A phenylalanine in a surface loop is the landmark of this site, with a loop rich in serine, threonine and glycine to one side and a mixed hydrophobic and basic surface nearby. The target is a flavodoxin-like domain-containing protein from Robinsoniella, possibly just one domain of it, and the binder is a 64-residue minibinder. Every structure and every effect on binding described here is predicted by computation, not measured.

Target sequence: MKVSILYDSQTGNTKMLADTIYNSVRNLVDVMFCGNAVDAKSDEITDSEIIFLGFWTDKGQCSDKLKGVLPMLGGKKIALFGTAGFEGSEEYFQKILSGVKAALPQDCQVEGNYMCTGQMPVSVRKRYEGMQEKGMPQADALIRNFDQALGHPDEEDLIGVKKFALSMIRS

Starting binder sequence: NSLSGLEEIYRALESMSEEEFQKFAKKFPELFADEDGDYDFEEDEEDFEKDIEEFQDLLKKYGQ

The two are predicted to dock like this:
């Protein structure tokens, strides 16, 4: 089995998941490419049976940088993984995943998905603190969510993405 | 209960259609980004206060 791991990562959260996928499967499958999606070559994608596609949550979907690569994935089986800073319900994660799936070529088949919390940059906390100063009722809860996301992806998140990766190559 | 303050936001998110959710996330990227980097805290205070009011109105509309 040949696989590739393509991701976009701004602050390293998604890269941590991608590195864990790589380390989990590298002795079980032939990894054609693992890196930033913009660096992947067409033959690496064509030769891969499964593409692990990694995103960070950008305005409820993937980044524009990642969207620019998605047309290269026509006809591929996709194992989708991502991070989000706002810890939410399964329904929230499914709304994000739905937006990312809508950006894929229609003939792609998403074989599975995995999402976990990722820590947010300090600029987000500063924005929440500004909201707190202006008396926004939700600001304290947003700051608590920011603080609870620190250190994510954590060990349990990485165990989860390992299980996901192994399940994707088993089929 | 550390998550009780977010319950209003979660209820609003659960009430939204896919299209409404994407529109909301574009207006308030700081609420949904884990790797967002482009906040300018020196923007016009009037615009910032307007954004907070719009956010409250949207929560009221969807969060009930």
């Amino acid at each position: 089995m040949k696989v590739s791991i393509l991701y976009d990562s701004q602050t390293g959260n998604t890269k941590m998941l991608a590195d864990t996928i790589y380390n989990s499967v590298r002795n079980l499958v032939d990894v054609m490419f693992c890196g930033n999606a913009v660096d992947a070559k067409s033959d690496e994608i064509t030769d891969s049976e499964i593409i692990f596609l990694g995103f960070w949550t950008d305005k409820g979907q993937c980044s524009d940088k990642l969207k620019g690569v998605l047309p290269m994935l026509g006809g591929k089986k996709i194992a989708l993984f991502g991070t989000a800073g706002f810890e939410g319900s399964e329904e929230y994660f499914q709304k994000i995943l739905s937006g990312v799936k809508a950006a894929l070529p229609q003939d792609c088949q998403v074989e599975g998905n995995y999402m976990c919390t990722g820590q947010m940059p300090v600029s987000v906390r500063k924005r929440y603190e500004g909201m707190q100063e202006k008396g926004m009722p939700q600001a304290d809860a947003l700051i608590r969510n920011f603080d609870q996301a620190l250190g994510h992806p954590d060990e349990e998140d990485l165990i989860g993405v390992k299980k996901f990766a192994l399940s994707m190559i088993r089929s | 209960n550390s998550l009780s303050g977010l319950e209003e936001i979660y209820r609003a998110l659960e009430s939204m259609s896919e299209e409404e959710f994407q529109k909301f996330a574009k207006k308030f990227p700081e609420l949904f980004a884990d790797e967002d980097g482009d906040y300018d805290f020196e923007e016009d205070e009037e615009d910032f206060e307007k954004d907070i009011e719009e956010f409250q109105d949207l929560l009221k509309k969807y969060g009930q």

That phenylalanine is the target's Phe86, and the binder's first helix lies against it. The second helix sits by the target's Lys59 and Gly60, a long loop reaches toward the target's Ser9 to Asn13, and the third helix runs along the target's Arg127 to Gln138. Each step makes one swap in the binder and is compared with the parent, the best design up to that point.

We begin with Lys26Arg, in the second helix, and predicted binding is about the same. The lysine only grazes the target's Lys59 and Gln61. Arginine rests against that Lys59, but brings like charges together, so any benefit of the contact may be cancelled. The parent keeps lysine.

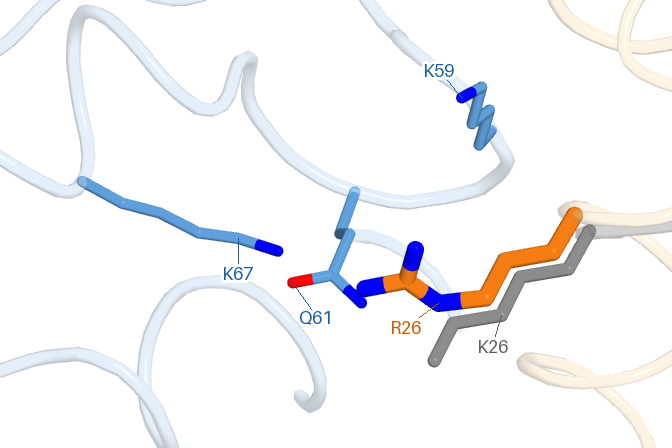
Lys26Arg near the target's Lys59 and Gln61, with the old side chain gray, the new one orange and target residues blue. Only one of the repeated predictions is pictured each time, with dashes for its possible hydrogen bonds; the description keeps to bonds found in a majority of the models.

Ile9Tyr, in the first helix, weakens predicted binding. Isoleucine fits among the target's Phe86, Gln138 and Leu142, whereas tyrosine reaches only Phe86, and the binder's neighboring Tyr10 loses its hydrogen bond to the backbone of the target's Glu87. The space probably suits a compact aliphatic group better than a long ring, and isoleucine stays.

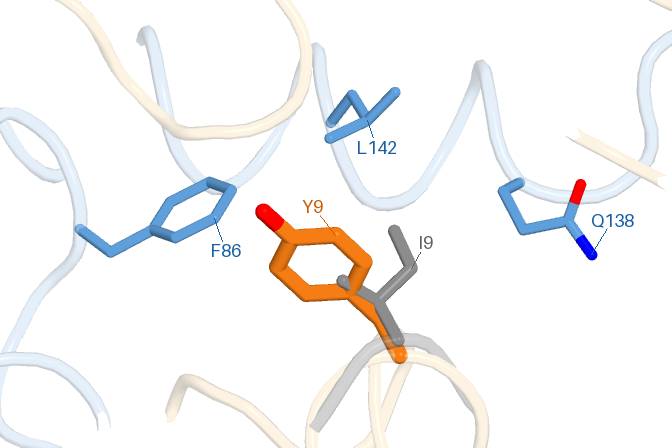
Ile9Tyr with the target's Phe86, Gln138 and Leu142.

With Leu6Pro, earlier in that helix, predicted binding is weaker. Leucine covers the target's Phe86 and Ala141; proline leaves Phe86 and merely skims Ala141, Asn145 and Gln148. The binder's Glu8 and Ile9 also let go of the target's Gln138. Proline is short and has no amide hydrogen, so it may disturb the helix as well as shrink the hydrophobic contact. Leucine is retained.

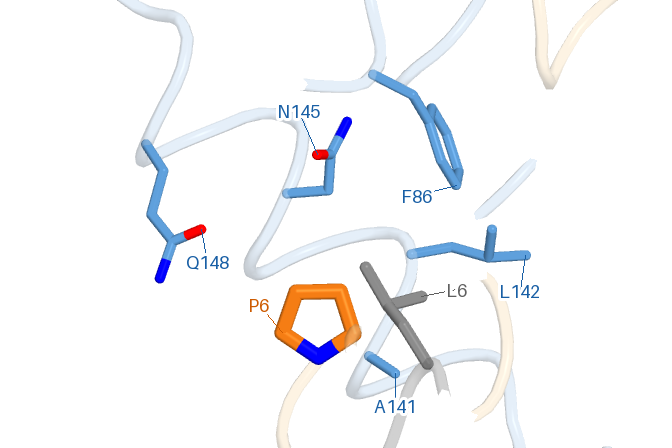
Leu6Pro with the target's Phe86, Ala141, Leu142 and Asn145.

Next door, Gly5Asn makes no real difference to predicted binding. Glycine hardly meets the target, while asparagine leans on the target's Gln138 and hydrogen-bonds to the backbone of Pro137. An exposed hydrogen bond often just replaces one to water, which may be why this one adds little. The swap is not kept.

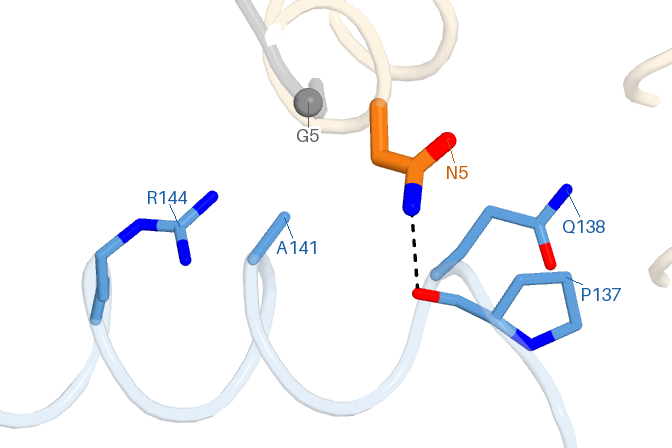
Gly5Asn beside the target's Pro137, Gln138 and Ala141.

Predicted binding holds steady with Glu45Asp, in the third helix. Both acids form a salt bridge with the target's Lys134, although the shorter aspartate no longer lies along the lysine. That extra reach seems dispensable, and the parent continues with glutamate.

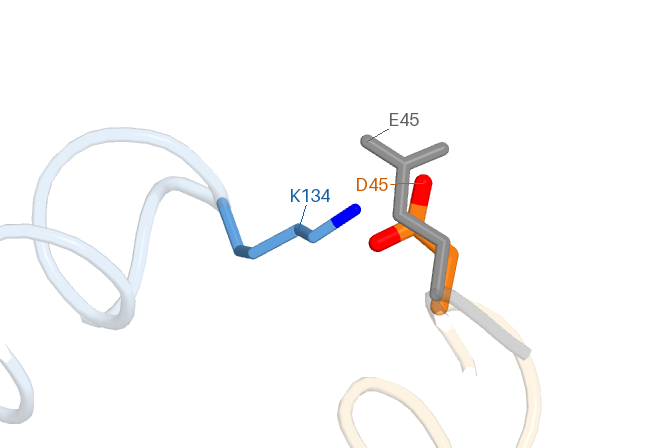
Glu45Asp opposite the target's Lys134.

Phe32Trp, in the long loop, leaves predicted binding much as it was. Phenylalanine sits against the target's Tyr92, and the larger indole keeps that contact while extending to the target's Lys59 and Gly60. The binder's Pro29 loses its own contact with that lysine, so this looks like an exchange with no net gain. Phenylalanine remains.

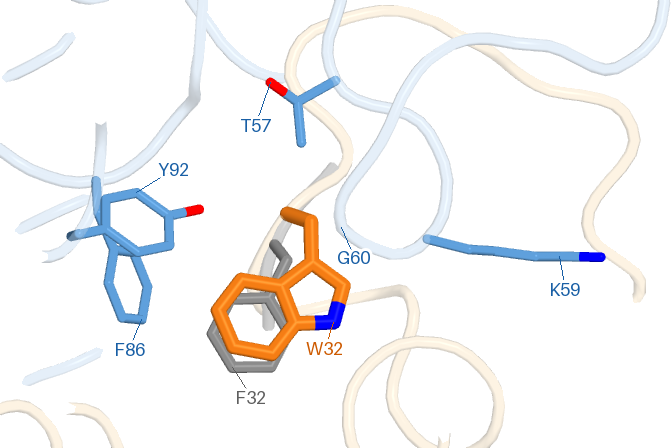
Phe32Trp among the target's Lys59, Gly60 and Tyr92.

For Ile9Ser, back in the first helix, predicted binding is far weaker. The variant cannot be placed reliably on the target, so there are no new contacts to read. A small polar side chain presumably cannot fill the space that isoleucine occupies by the target's Phe86, Gln138 and Leu142. Together with the tyrosine result, this suggests that both shape and hydrophobicity matter here. The parent stands.

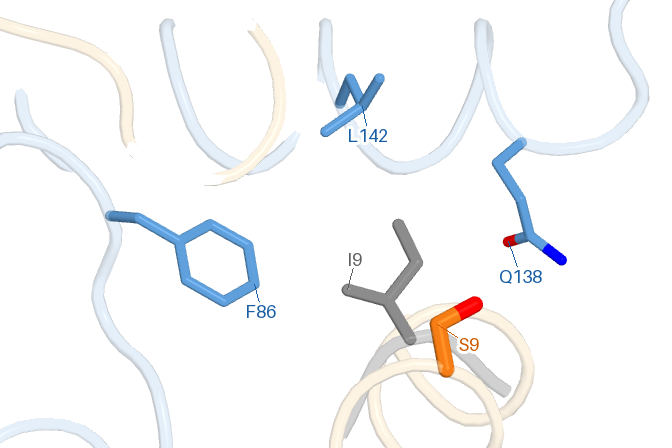
Ile9Ser and the target's Phe86, Gln138 and Leu142.

Phe21Ala, in the second helix, has little effect on predicted binding. The ring touches the target's Gly60 and Lys95, and alanine keeps only Lys95. Meanwhile the binder's Tyr10 picks up the target's Ser89 and Tyr92, which may compensate for the lost bulk. The swap is set aside.

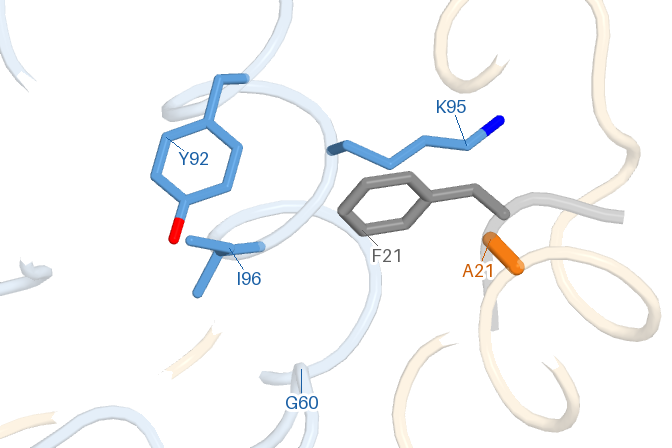
Phe21Ala with the target's Gly60, Tyr92, Lys95 and Ile96.

At the start of the first helix, Ser2Asn gives essentially unchanged predicted binding. Serine only brushes the target's Arg144; asparagine settles against it and makes a hydrogen bond through its own backbone. Chain ends tend to be mobile, so such a contact may be worth little. Serine stays.

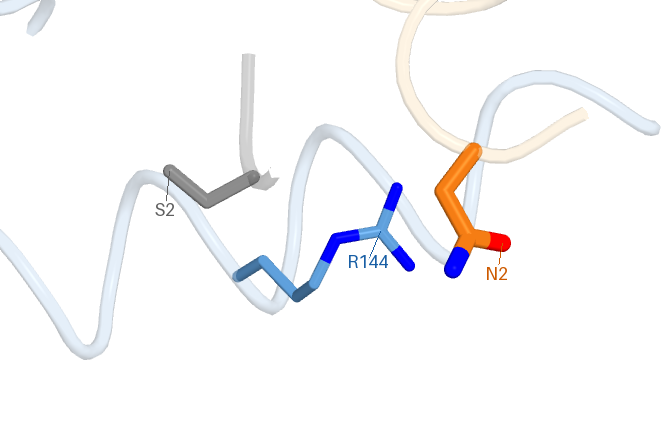
Ser2Asn by the target's Arg144, with the old binder laid onto the new pose.

Asp34Gln, in the long loop, comes out level with the parent in predicted binding. Aspartate tucks against the target's Thr83, Ala84 and Gly118, hydrogen-bonding to Thr83 and the Ala84 backbone. Glutamine goes elsewhere, bonding to the target's Asp58 and the backbone of Lys59, while the binder's Glu35 loses backbone partners at the target's Gln10 and Thr11. The longer side chain appears to trade one polar network for another, and it is not adopted.

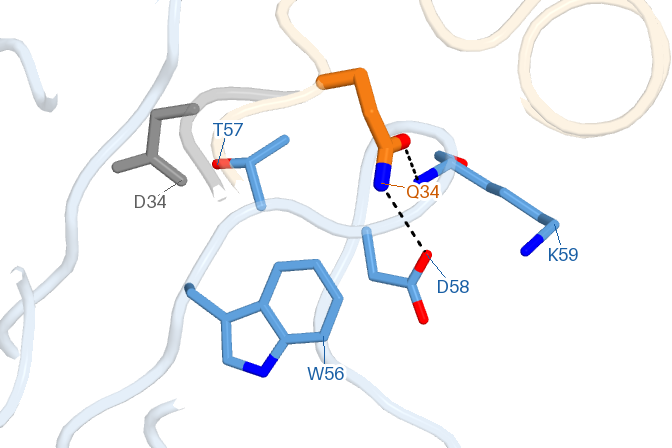
Asp34Gln near the target's Trp56, Thr57, Asp58 and Lys59, with the old binder laid onto the new pose.

Farther along the loop, Glu43Asp is neutral for predicted binding. Neither residue makes a lasting contact with the target and the charge is preserved, so there is little for the interface to notice. Glutamate is kept.

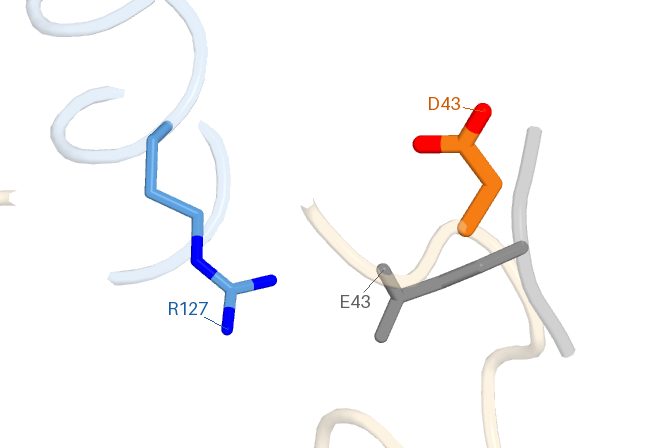
Glu43Asp shown with the target's Arg127.

Predicted binding scarcely moves with Ile52Leu, in the third helix. Isoleucine contacts the target's Met131, Lys134 and Met136, and leucine holds on to Met131 and Lys134. These flexible side chains can probably accommodate either branching pattern. The parent keeps isoleucine.

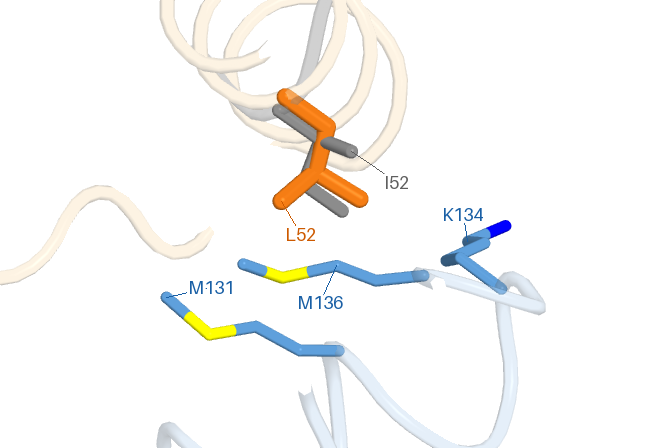
Ile52Leu against the target's Met131, Lys134 and Met136.

Leu13Ile, in the first helix, strengthens predicted binding. Leucine rests on the target's Tyr92, whereas isoleucine lies against the target's Lys95. The binder's Tyr10 now reaches the target's Ser89 and Tyr92, and the backbone of the binder's Phe32 hydrogen-bonds to that of the target's Gly60. Moving the branch point may let the helix and loop seat better, though Tyr10 made the same gains with Phe21Ala to no benefit, so they are unlikely to be the whole explanation. This design becomes the parent.

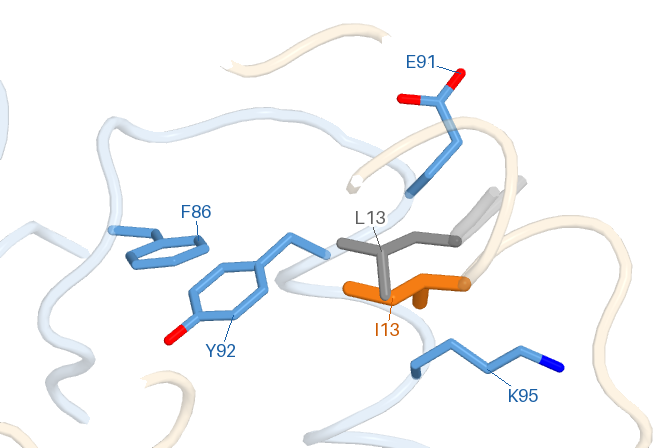
Leu13Ile with the target's Phe86, Glu91, Tyr92 and Lys95.

On the new parent, Glu8Gln leaves predicted binding about where it was. From the first helix, either side chain hydrogen-bonds to the target's Gln138. That partner is neutral, so an amide apparently serves as well as an acid. Glutamate stays.

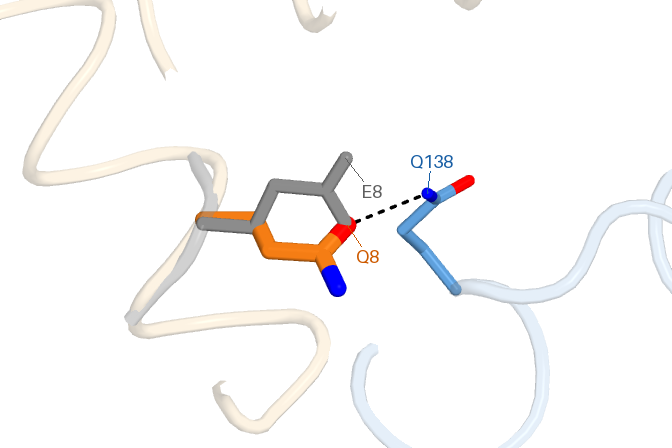
Glu8Gln beside the target's Gln138.

Predicted binding is weaker with Leu31Gln, in the long loop. In the parent, this leucine contacts the target's Phe86 and Leu142, and its backbone hydrogen-bonds to the target's Tyr92. Glutamine keeps Leu142 and meets the target's Tyr128, but gives up Phe86 and the hydrogen bond. A polar amide is probably a poor match for these hydrophobic neighbors, and leucine is retained.

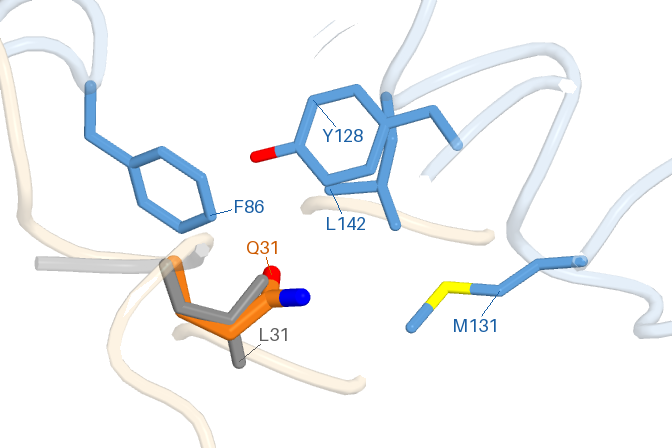
Leu31Gln among the target's Phe86, Tyr128, Met131 and Leu142.

Leu59Arg, late in the binder's third helix, makes predicted binding much weaker. Leucine lies against the target's Gln138, but the arginine variant yields no trustworthy complex. That modest contact does not explain so large a loss; the long, charged side chain might disrupt the interface or the binder's own fold. The swap is dropped.

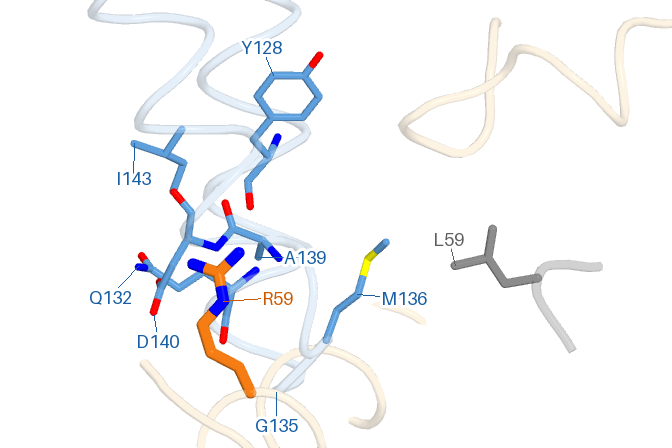
Leu59Arg near the target's Tyr128, Gln132, Met136 and Ala139, with the variant laid onto the earlier design's pose.

With Glu30Asp, in the long loop, predicted binding weakens. Both acids make a salt bridge to the target's Arg127 and a hydrogen bond from their backbone to Tyr128, but only glutamate also lies along the target's Tyr128 and Met131. The binder's Leu31 and Phe32 lose their links to the target's Tyr92 and Gly60, respectively. Charge alone seems insufficient here, with the extra methylene helping to seat the loop. Glutamate remains.

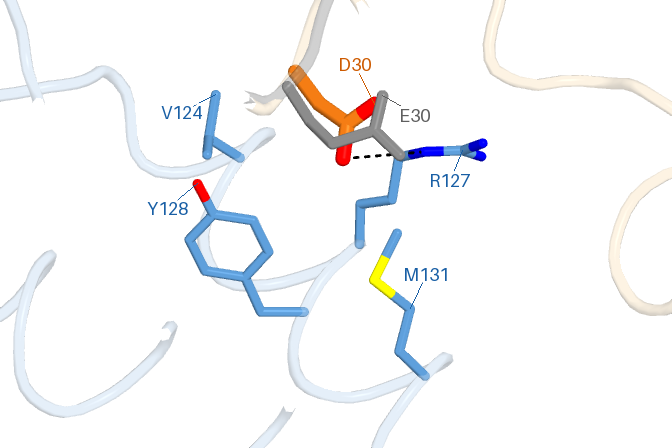
Glu30Asp with the target's Val124, Arg127, Tyr128 and Met131.

Asp34Ser, in the same loop, gives stronger predicted binding. Serine preserves aspartate's fit against the target's Thr83, Ala84 and Gly118, along with hydrogen bonds to Thr83 and the Thr57 backbone. Its backbone still bonds to the target's Asn13, though its side chain no longer does, and it adds a bond to the backbone of the target's Thr83. A small neutral hydroxyl probably satisfies this recess without the cost of burying a charge. Glutamine, on the earlier parent, was also neutral but left the recess, so size seems to matter too. Serine is carried forward.

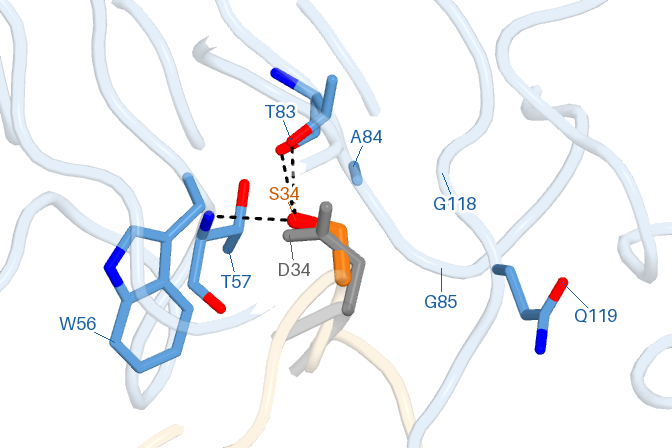
Asp34Ser with the target's Thr57, Thr83, Ala84 and Gly118.

Glu18Gln, in the second helix, brings no appreciable change in predicted binding. Glutamate makes only glancing contact with the target's Lys95, Ser98 and Gly99, while glutamine hydrogen-bonds to the backbone of that Lys95. This is probably another peripheral bond that water could supply equally well, and the parent is unchanged.

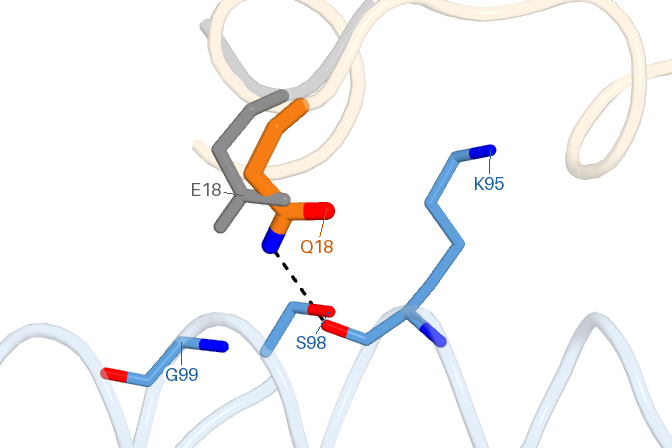
Glu18Gln near the target's Lys95, Ser98 and Gly99.

The best design overall carries Leu13Ile and Asp34Ser. Its predicted binding is far stronger than that of the starting binder, and its interface is modelled with confidence.

Final binder sequence: NSLSGLEEIYRAIESMSEEEFQKFAKKFPELFASEDGDYDFEEDEEDFEKDIEEFQDLLKKYGQ

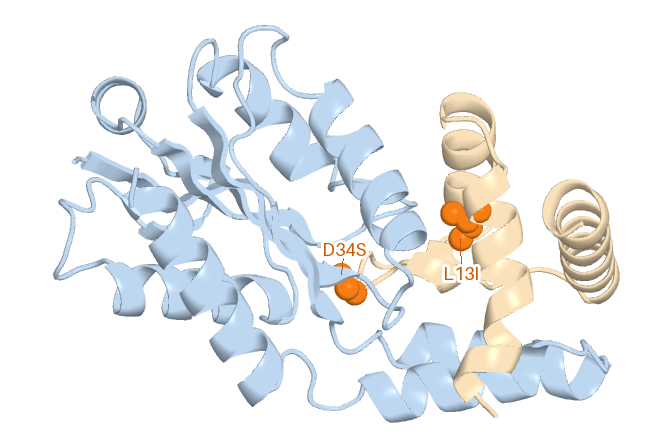
The whole final complex, with the target pale blue, the binder pale orange and the side chains that differ from the start as orange spheres.

For this target, the predictions favor hydrophobic cover around its Phe86, Tyr92 and Leu142. The binder supplies it with leucines at 6 and 31 and aromatic rings at 10 and 32, while isoleucine at 13 lies against the target's Tyr92 and Lys95. Isoleucine at binder position 9 and leucine at 59 are also worth preserving, although Ile9 is no longer a clear contact in the final model.

In the binder's long loop, the predictions favor a small neutral hydroxyl at 34, for the recess by the target's Thr83, and a full-length glutamate at 30, for the target's Arg127, Tyr128 and Met131. The binder's Glu35 hydrogen-bonds through the target's Ser9 to Thr14 loop, where flavodoxins typically hold a phosphate, but it was never varied. The third helix offers hydrophobic side chains at 48, 52 and 55 to the target's methionines, and acids at 45, 49 and 51 to its Lys134 and Arg127, tolerating conservative swaps at 45 and 52.

The changes to avoid, by these predictions, are proline at binder position 6, serine or tyrosine at 9, a shortened acid at 30, a polar amide at 31 and arginine at 59. Extra hydrogen bonds at the rim bring little, and the computed gains come from refining the shape and charge of side chains already in the interface.